Reading a nanobody interface on a FUR-family regulator

The target is a FUR-family transcriptional regulator from Leucobacter.

Target sequence, numbered from 1 along the chain: MAEGYGVPARRIREAGLRVTAARVRVWEALHATPHSSVSELALCLGASGPQASLQTLHNAVNDLTRAGLLRRVELPGSAVARYETRVGDAHHHLQCTRCGHVVDVDCAHVTGACLDGDIAGLGVVSSVEVVFRGLCAECAEELA

Starting nanobody, numbered the same way: EVQLVESGGGLVQAGGSLRLSCVASGIGIRGLFLAWYRQPPGNERDWVATIHGEIIAYADSVKGRFTVSRDNAKNTLYLQMNSLEPEDTATYYCWDVRRDIWGQGTLVTVSS

Here is the predicted structure of the unmutated complex.
Amino acid sequence: MAEGYGVPARRIREAGLRVTAARVRVWEALHATPHSSVSELALCLGASGPQASLQTLHNAVNDLTRAGLLRRVELPGSAVARYETRVGDAHHHLQCTRCGHVVDVDCAHVTGACLDGDIAGLGVVSSVEVVFRGLCAECAEELA
Amino acid sequence: EVQLVESGGGLVQAGGSLRLSCVASGIGIRGLFLAWYRQPPGNERDWVATIHGEIIAYADSVKGRFTVSRDNAKNTLYLQMNSLEPEDTATYYCWDVRRDIWGQGTLVTVSS
Repeated sequence: MAEGYGVPARRIREAGLRVTAARVRVWEALHATPHSSVSELALCLGASGPQASLQTLHNAVNDLTRAGLLRRVELPGSAVARYETRVGDAHHHLQCTRCGHVVDVDCAHVTGACLDGDIAGLGVVSSVEVVFRGLCAECAEELA
Repeated sequence: EVQLVESGGGLVQAGGSLRLSCVASGIGIRGLFLAWYRQPPGNERDWVATIHGEIIAYADSVKGRFTVSRDNAKNTLYLQMNSLEPEDTATYYCWDVRRDIWGQGTLVTVSS
């Protein structure tokens, strides 16, 4: 199935949400530049128009997240949550300590017994998140 | 240390054009979340434009007249300003949004 301009509207509708310009614009902005906070979205979408207010953006992000169309990402040292459209898989993140970029890390690149969710009867695991902290490829090349 | 240095400001007549530069040092500009702001005399800083990844956004007051671009080889962010108006008179700043680093600013004066 092709992932085109009309796909966010269809996905939003299929998730039980009314399609609004704000919801479509937020999804498209996060698709193009993942791992953005709401305040960063405001800068990317501009200060004008009916969907420019921070409250409208917060509401759209929350509705889309609750509907399963966005994933909320919380990173160490960040006071704000970030969001992405990549959902439904077990990927993780690298936070670049030099430039602040956040890079997706596929589950195949992450190994270790702690990642299978078996915590020896201490409870029932519902999710596992791994955050790597270091240098993205570009910053590593610049310092090499 | 990471620094941003703006240049290219000056005096220009209404209807004219200027191109501002923001040169980064200490970090590569590719992929950075960057913005242009301006501070008119006696006023607070106003957002002008944003570039983040493939997204470029402009304030309504500058749409169609200003263009943001970057040149990774020169490690420089540009603001091309066309059809300048006296209301565009301001000190222009570039900002690394995620690192919260500002340049020193470059003054643009548009005379009528």

Everything said here about structure and binding is computed; nothing has been measured.

1. Start with Arg98 of the binder, in the third binding loop (CDR3). Its side chain hydrogen-bonds to the backbone of target His35 and forms a salt bridge with target Glu40, though target Arg82, of like charge, is close by. The mutation is Arg98→Lys. Does it disrupt the binder's association with the target? Result: Yes, association is predicted to be disrupted, and severely. The starting design remains the incumbent. No trustworthy placement emerges for the variant, so its new contacts cannot be read. Lysine keeps the positive charge, so charge alone is probably not enough; arginine's broader head group can hold several partners at once.

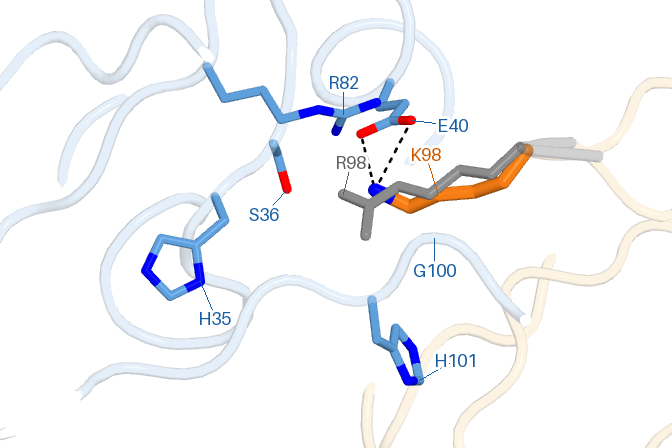
Arg98→Lys, with the old side chain in gray, the new one in orange and target residues His35, Ser36, Glu40, Arg82, Gly100 and His101 in blue. Throughout, dashed lines are the polar contacts of just the one model drawn; the description keeps to bonds found in a majority of the models.

2. Now Thr50, in the second loop (CDR2). Its side chain hydrogen-bonds to the backbone of target Leu43 and rests against Leu43 and Cys44. The mutation is Thr50→Ile. Is it correct to say that this variant outperforms the incumbent in binding the target? Result: Incorrect; it is predicted to underperform by a wide margin, and the incumbent stays. Again the model gives no dependable interface to inspect. Isoleucine has a similar branched shape but no hydroxyl, so losing the hydrogen bond is a likely part of the cost.

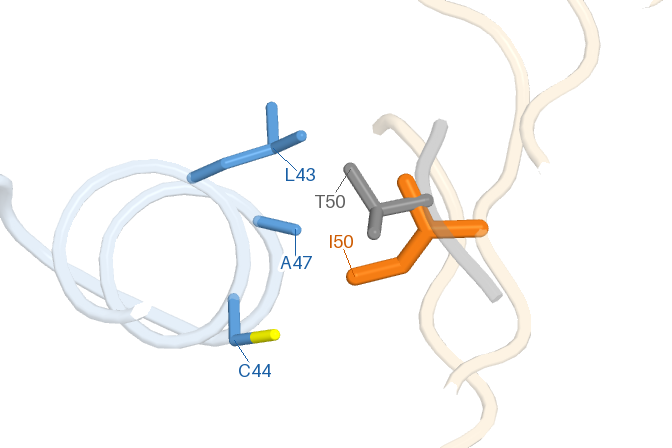
Thr50→Ile, shown with target residues Leu43, Cys44 and Ala47.

3. This round changes four residues: Ile27→Asp + Phe33→Trp + His52→Phe + Arg99→Phe. In the incumbent, CDR1's Ile27 lies against target Arg98 and Cys99, and Phe33 covers target Glu40, Leu43 and Cys44. His52, in CDR2, touches target Thr33 and Cys44. Arg99, in CDR3, hydrogen-bonds through its side chain to the backbone of target Arg98. What is the verdict: tighter, looser or same binding? Result: Looser, by a large predicted margin; the incumbent is kept. The new contacts are unresolved. Aspartate puts a charge where a greasy side chain sat, a plausible problem, but four mutations moved together and none can be blamed alone.

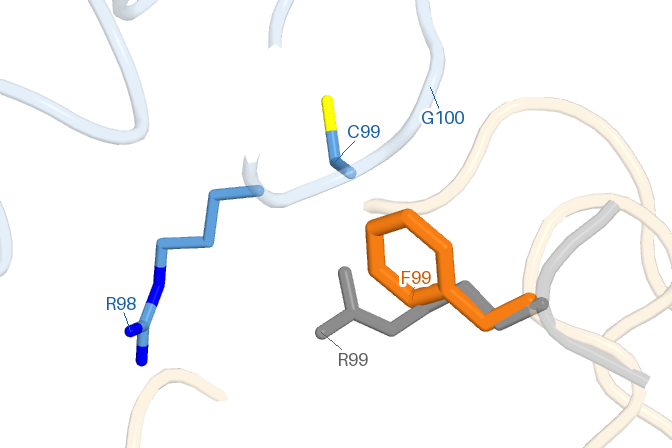
Arg99→Phe, with the variant laid onto the earlier design's pose, near target residues Arg98, Cys99 and Gly100.

4. Another group of four: Ile27→Leu + Leu32→Ile + Phe33→Leu + Thr50→Phe. Ile27, Phe33 and Thr50 hold the contacts already described, while Leu32 in CDR1 only grazes target Cys99. Pick the right word for this variant's binding: stronger or weaker? Result: Weaker, and much weaker, by prediction. The incumbent stands, and the variant's interface cannot be modelled with confidence. Three of these swaps trade one greasy residue for another; the fourth replaces threonine with a bulky ring that cannot make its hydrogen bond. That last change is a reasonable suspect, but this round does not isolate it.

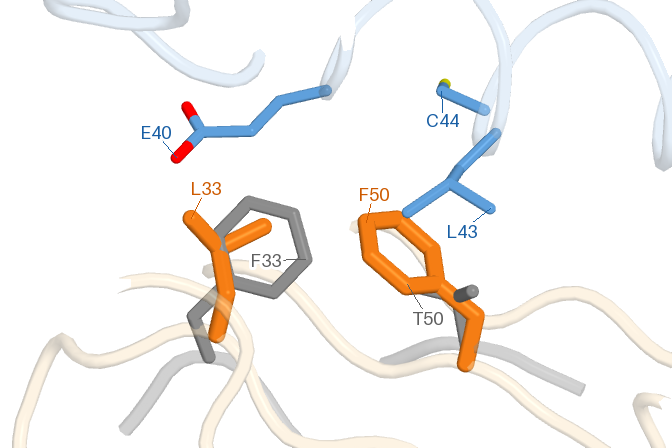
Thr50→Phe and Phe33→Leu, shown with target residues Glu40, Leu43 and Cys44.

5. Return to binder Arg98, with its salt bridge to target Glu40 and its hydrogen bond to the backbone of His35. The mutation is Arg98→Gln. Does it give this binder better affinity for the target than the incumbent has? Result: No, poorer affinity is predicted, by a large step, and the incumbent is unchanged. The variant's contacts stay unknown. Glutamine can still hydrogen-bond, but it is neutral and cannot form a salt bridge with Glu40. Taken with the lysine result, this suggests that the site wants both arginine's charge and its shape.

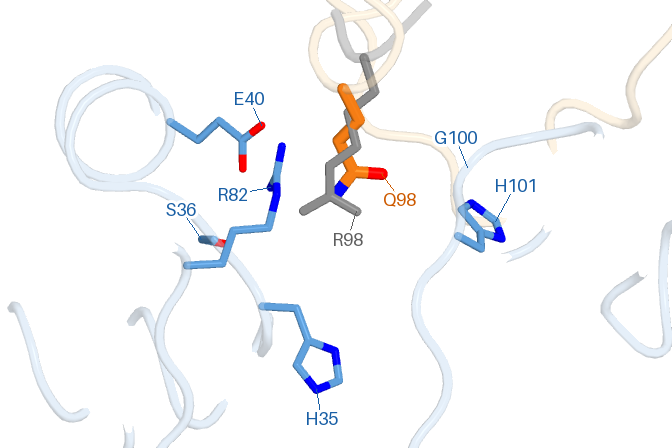
Arg98→Gln, shown with target residues His35, Ser36, Glu40, Arg82, Gly100 and His101.

6. Gly26 sits at the start of CDR1, where its backbone hydrogen-bonds to target Arg98. The mutation is Gly26→Val. Does it disrupt the binder's association with the target? Result: No, association is predicted to be essentially unaffected, and the incumbent stays in place. Here the model does show an interface. The hydrogen bond to target Arg98 is gone, Val26 only brushes target Glu142, and Thr50 no longer rests on Cys44. The likely reading is that this backbone contact contributes little, or that its loss is made up elsewhere.

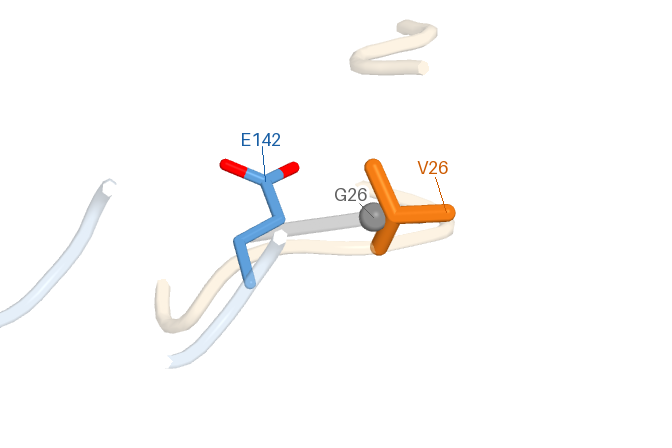
Gly26→Val, with the old binder laid onto the new pose, near target residue Glu142.

7. Four at once: Arg30→His + Thr50→Met + His52→Asn + Arg99→Ile. Arg30, in CDR1, forms a salt bridge with target Glu138. Thr50 and His52 meet the Leu43, Cys44 and Thr33 region, and Arg99 reaches the backbone of target Arg98. Is it correct to say that this variant outperforms the incumbent in binding the target? Result: Incorrect; it is predicted to fall far short, so the incumbent holds. No reliable contacts can be listed. Methionine cannot replace threonine's hydroxyl, and histidine is a less dependable positive charge than arginine. Either could matter, but the group hides their separate effects.

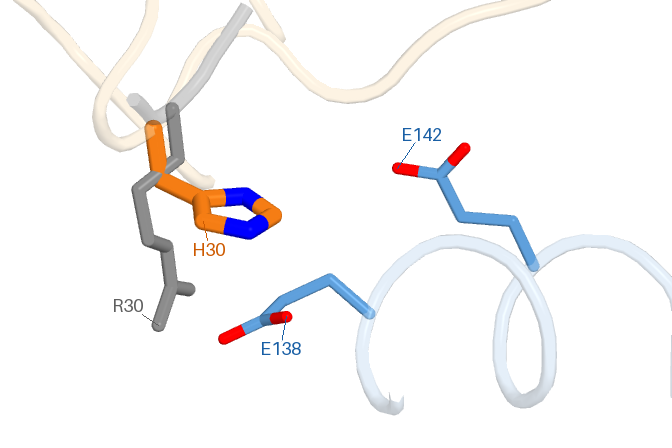
Arg30→His, shown with target residues Glu138 and Glu142.

8. Now His52 alone, the CDR2 residue lying against target Thr33 and Cys44. The mutation is His52→Leu. Tighter, looser or same binding? Result: Looser, by a large predicted amount; the incumbent remains. The pose is too uncertain to show what Leu52 touches. Leucine is greasy but has neither histidine's ring nor its polarity. The inference is that this spot, beside a threonine, favors a side chain that can be both aromatic and polar.

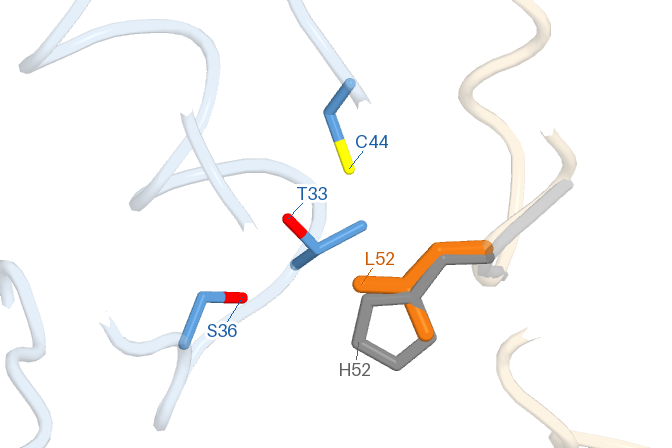
His52→Leu, shown with target residues Thr33, Ser36 and Cys44.

9. Consider Gly28→Asn + Phe33→Met + His52→Phe + Ala57→Pro. Gly28, in CDR1, uses its backbone to hydrogen-bond to target Glu142. Phe33 and His52 have their familiar contacts, and Ala57, in CDR2, sits against target Cys44 and Leu45. Stronger or weaker? Result: Weaker, by a wide predicted margin, and the incumbent is retained. The new interface is left undefined. Proline restricts the backbone, and phenylalanine lacks histidine's polarity; both are possible causes, and neither is separated from the rest.

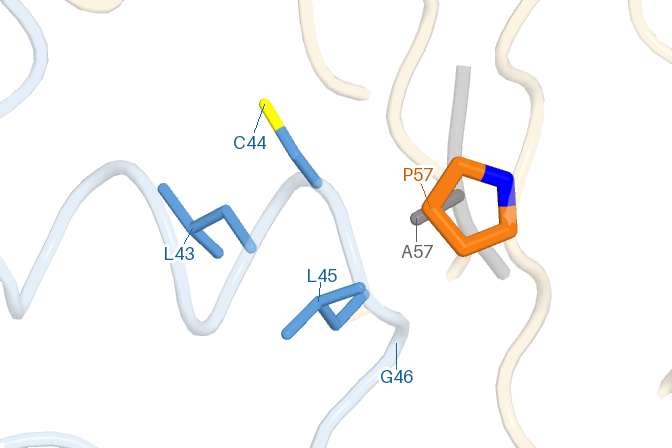
Ala57→Pro, shown with target residues Leu43, Cys44, Leu45 and Gly46.

10. The next set is Ile27→Val + His52→Leu + Glu54→Ile + Ile55→Phe. Ile27 covers target Arg98 and Cys99, and His52 meets Thr33 and Cys44. Glu54 has no lasting contact with the target. Ile55, also in CDR2, nestles among target Ala29, Ala32, Thr33 and Cys44. Does the set give better affinity than the incumbent has? Result: No, much poorer affinity is predicted. The incumbent carries on, and no new contacts can be assigned. His52→Leu already scored badly by itself, so it may account for much of this; the other three remain untested alone.

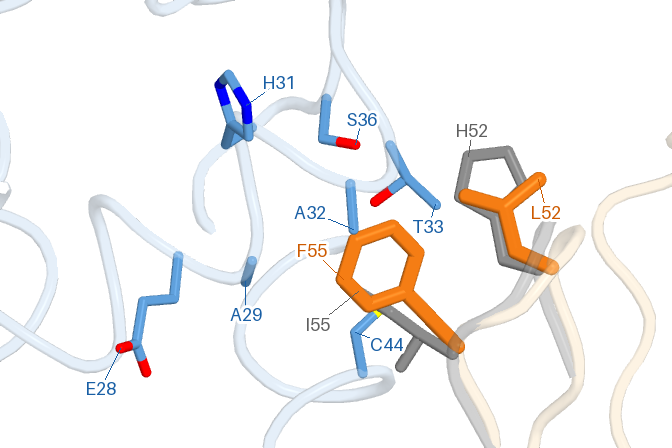
Ile55→Phe and His52→Leu, with the variant laid onto the earlier design's pose, near target residues Glu28, Ala29, His31, Ala32, Thr33, Ser36 and Cys44.

11. Back to Thr50, with its side-chain hydrogen bond to the backbone of target Leu43. The mutation is Thr50→Asp. Does it disrupt the binder's association with the target? Result: Yes, association is predicted to be strongly disrupted, and the incumbent survives. The structure is again too doubtful to read. Aspartate can hydrogen-bond, but it brings a negative charge to a spot beside greasy Leu43, which is probably unwelcome.

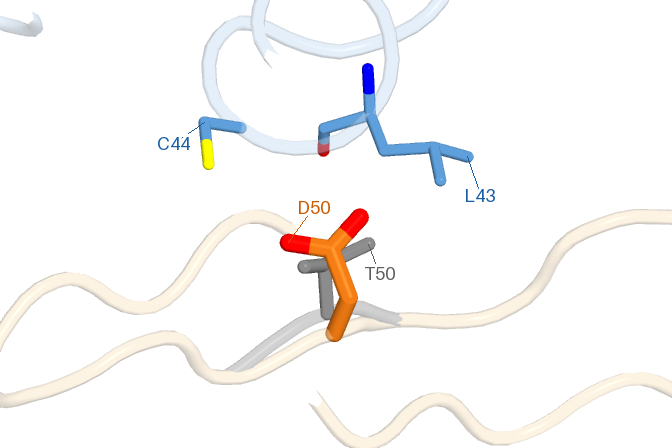
Thr50→Asp, with the variant laid onto the earlier design's pose, near target residues Leu43 and Cys44.

12. Take Gly28 by itself, whose backbone hydrogen-bonds to target Glu142. The mutation is Gly28→Asn. Is it correct to say that this variant outperforms the incumbent in binding the target? Result: Incorrect; predicted performance is about on par, and the incumbent keeps its place. Asn28 merely skims Glu142, without the hydrogen bond, and both Thr50 and Ala57 lose their contact with Cys44. The contacts alone would suggest a loss, so they do not explain the tie. Asparagine here also looks an unlikely sole cause of the earlier group's failure.

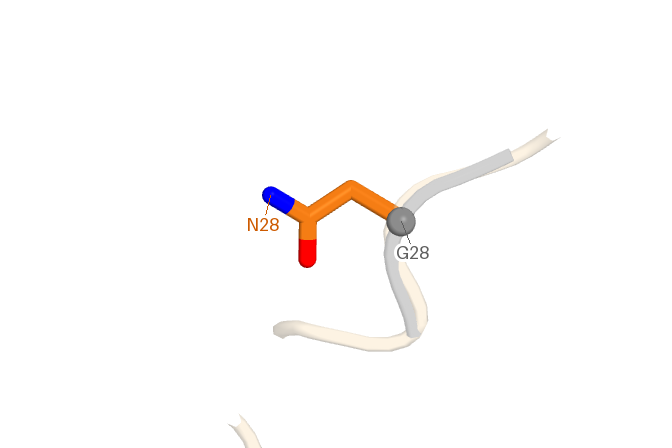
Gly28→Asn, with the old binder laid onto the new pose; no target residue is close enough to be drawn.

13. Arg99, in CDR3, hydrogen-bonds through its side chain to the backbone of target Arg98. The mutation is Arg99→Leu. Tighter, looser or same binding? Result: Tighter, by prediction, and clearly so; the Leu99 design becomes the incumbent. Leu99 lies against target Cys99 in place of the old hydrogen bond, while Thr50 loses Cys44 and Ile55 loses Ala29. A greasy side chain beside a cysteine is a sensible match, and probably outweighs those losses.

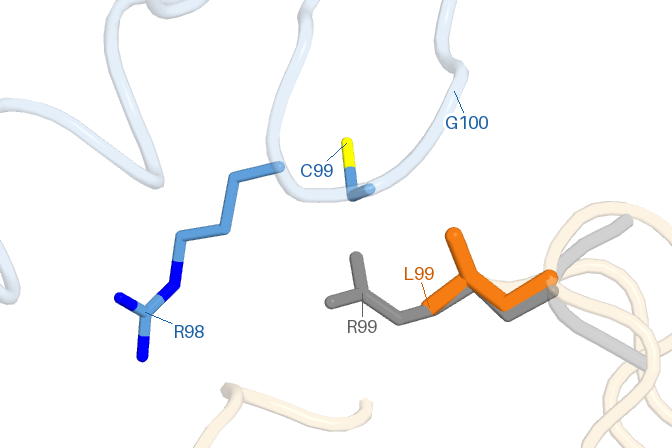
Arg99→Leu, shown with target residues Arg98, Cys99 and Gly100.

14. Starting from the Leu99 design, look at Gly31 in CDR1, which has no steady contact with the target. The mutation is Gly31→His. Stronger or weaker? Result: Stronger, by a clear predicted step, and this design is the new incumbent. His31 rests on target Cys99 and Glu138 and hydrogen-bonds to Glu138. Arg30 gives up its packing on Glu138. The likely gain is a polar ring beside an acidic residue, where glycine offered no side chain at all.

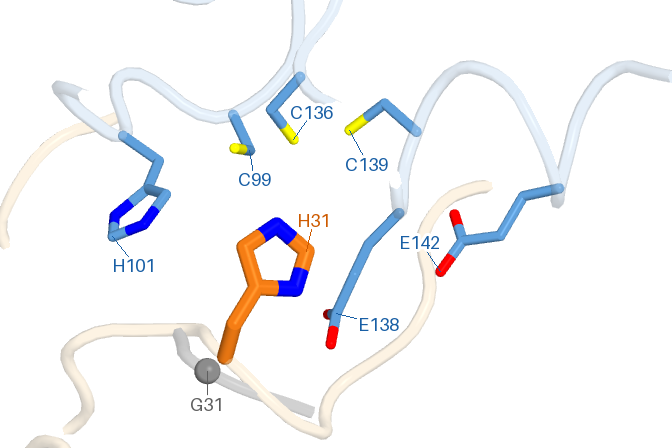
Gly31→His, shown with target residues Cys99, His101, Cys136, Glu138, Cys139 and Glu142.

15. On that design, try Arg30→Ser + Leu32→Phe + Phe33→Val + Leu99→Phe. Arg30 has its salt bridge with target Glu138, Leu32 barely reaches Cys99, Phe33 covers Glu40, Leu43 and Cys44, and Leu99 lies on Cys99. Does this give better affinity than the incumbent has? Result: No, far poorer affinity is predicted, and the incumbent stays. This time the contacts are visible. Ser30 hydrogen-bonds to Glu138, Phe32 and Phe99 both touch Cys99, and Val33 keeps only Glu40. His31 gains a hydrogen bond to His101, His52 gains one to Ser36, and Trp95 reaches Leu43. Trp47, however, leaves Leu43 and Gly46, and Arg98 loses its hydrogen bond to the His35 backbone. Those losses may contribute, but the blame cannot be divided.

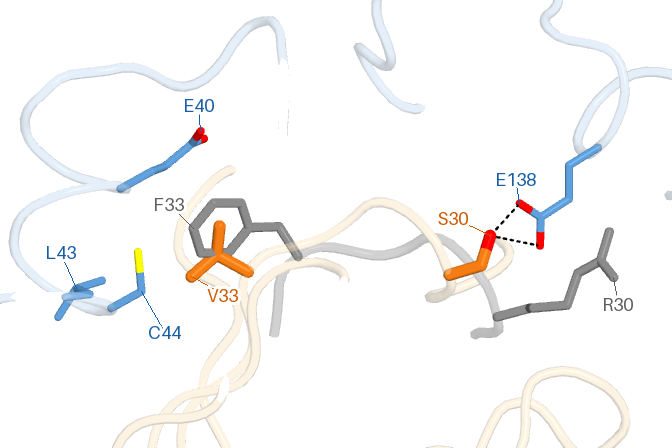
Phe33→Val and Arg30→Ser, shown with target residues Glu40, Leu43, Cys44 and Glu138.

16. From the same incumbent, take Arg30→Thr + Leu32→Ser + Phe33→Pro + Tyr58→Phe. The first three start from the contacts just described; Tyr58, in CDR2, has no steady contact. Does this set disrupt the binder's association with the target? Result: No, association is predicted to be promoted, plainly, and this variant becomes the incumbent. Thr30 hydrogen-bonds to Glu138 through both backbone and side chain. Pro33 touches only Glu40, and neither Ser32 nor Phe58 has a steady contact. Ile27 now reaches Cys139, His52 hydrogen-bonds to Ser36, and Arg98 packs on Gly100. Against that, Gly28 loses its hydrogen bond to Glu142, and His31 its packing on Cys99 and Glu138. The new hydrogen bonds probably help, but credit belongs to the group.

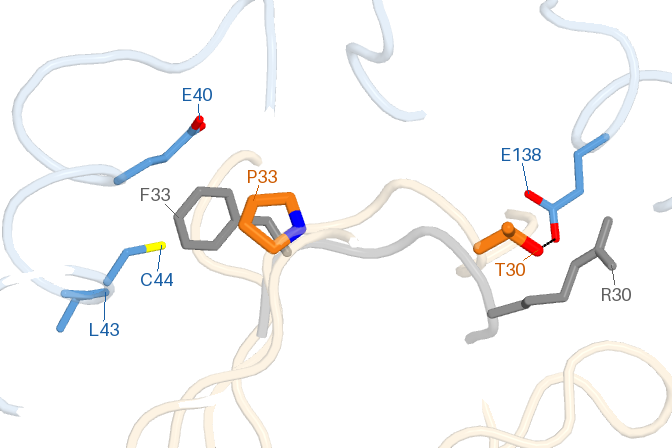
Phe33→Pro and Arg30→Thr, shown with target residues Glu40, Leu43, Cys44 and Glu138.

The last incumbent is the overall best, predicted to bind far better than the starting design. It carries Arg30→Thr, Gly31→His, Leu32→Ser, Phe33→Pro, Tyr58→Phe and Arg99→Leu.

Final design: EVQLVESGGGLVQAGGSLRLSCVASGIGITHSPLAWYRQPPGNERDWVATIHGEIIAFADSVKGRFTVSRDNAKNTLYLQMNSLEPEDTATYYCWDVRLDIWGQGTLVTVSS

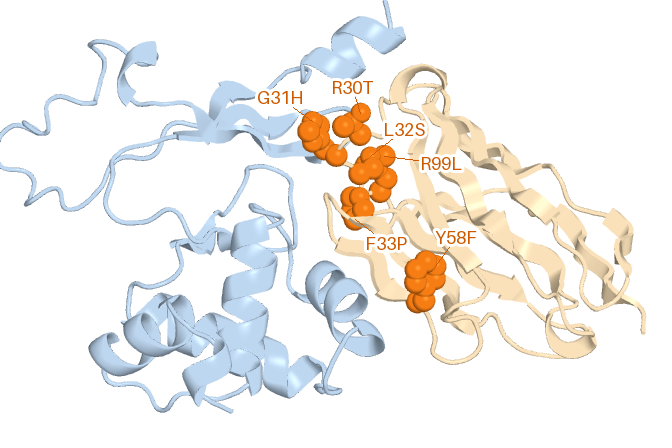
The whole final complex, with the target in pale blue, the binder in pale orange and the side chains that differ from the start as orange spheres.

So what does this target want from a binder? The predictions favor arginine at position 98, facing target Glu40; neither lysine nor glutamine is an adequate substitute. They favor threonine at 50, small and neutral against Leu43. Isoleucine and aspartate both fail there alone, although the final model shows only packing, so the hydrogen bond may not be the whole story. Histidine is favored at 52, near Thr33, Cys44 and Ser36, and leucine is best avoided.

At 99, leucine beside Cys99 is favored over arginine. Isoleucine and phenylalanine appear there only in losing groups, so their own effects are unknown. At 31, histidine is favored over glycine, near Glu138 and His101. At 30, threonine works within the best group, hydrogen-bonding to Glu138, but serine can do so too and its group fares badly.

Ile27 and Ile55 supply greasy contact in the final design, and every group that altered them lost, though never in a way that isolates them. Position 33 is subtler: proline sits in a winning group despite touching less than phenylalanine did, so more contact there is not clearly better. Positions 26 and 28 look tolerant, since valine and asparagine respectively change little. The broad caution is to avoid disturbing 50, 52 and 98, and to test grouped mutations singly before trusting any one of them.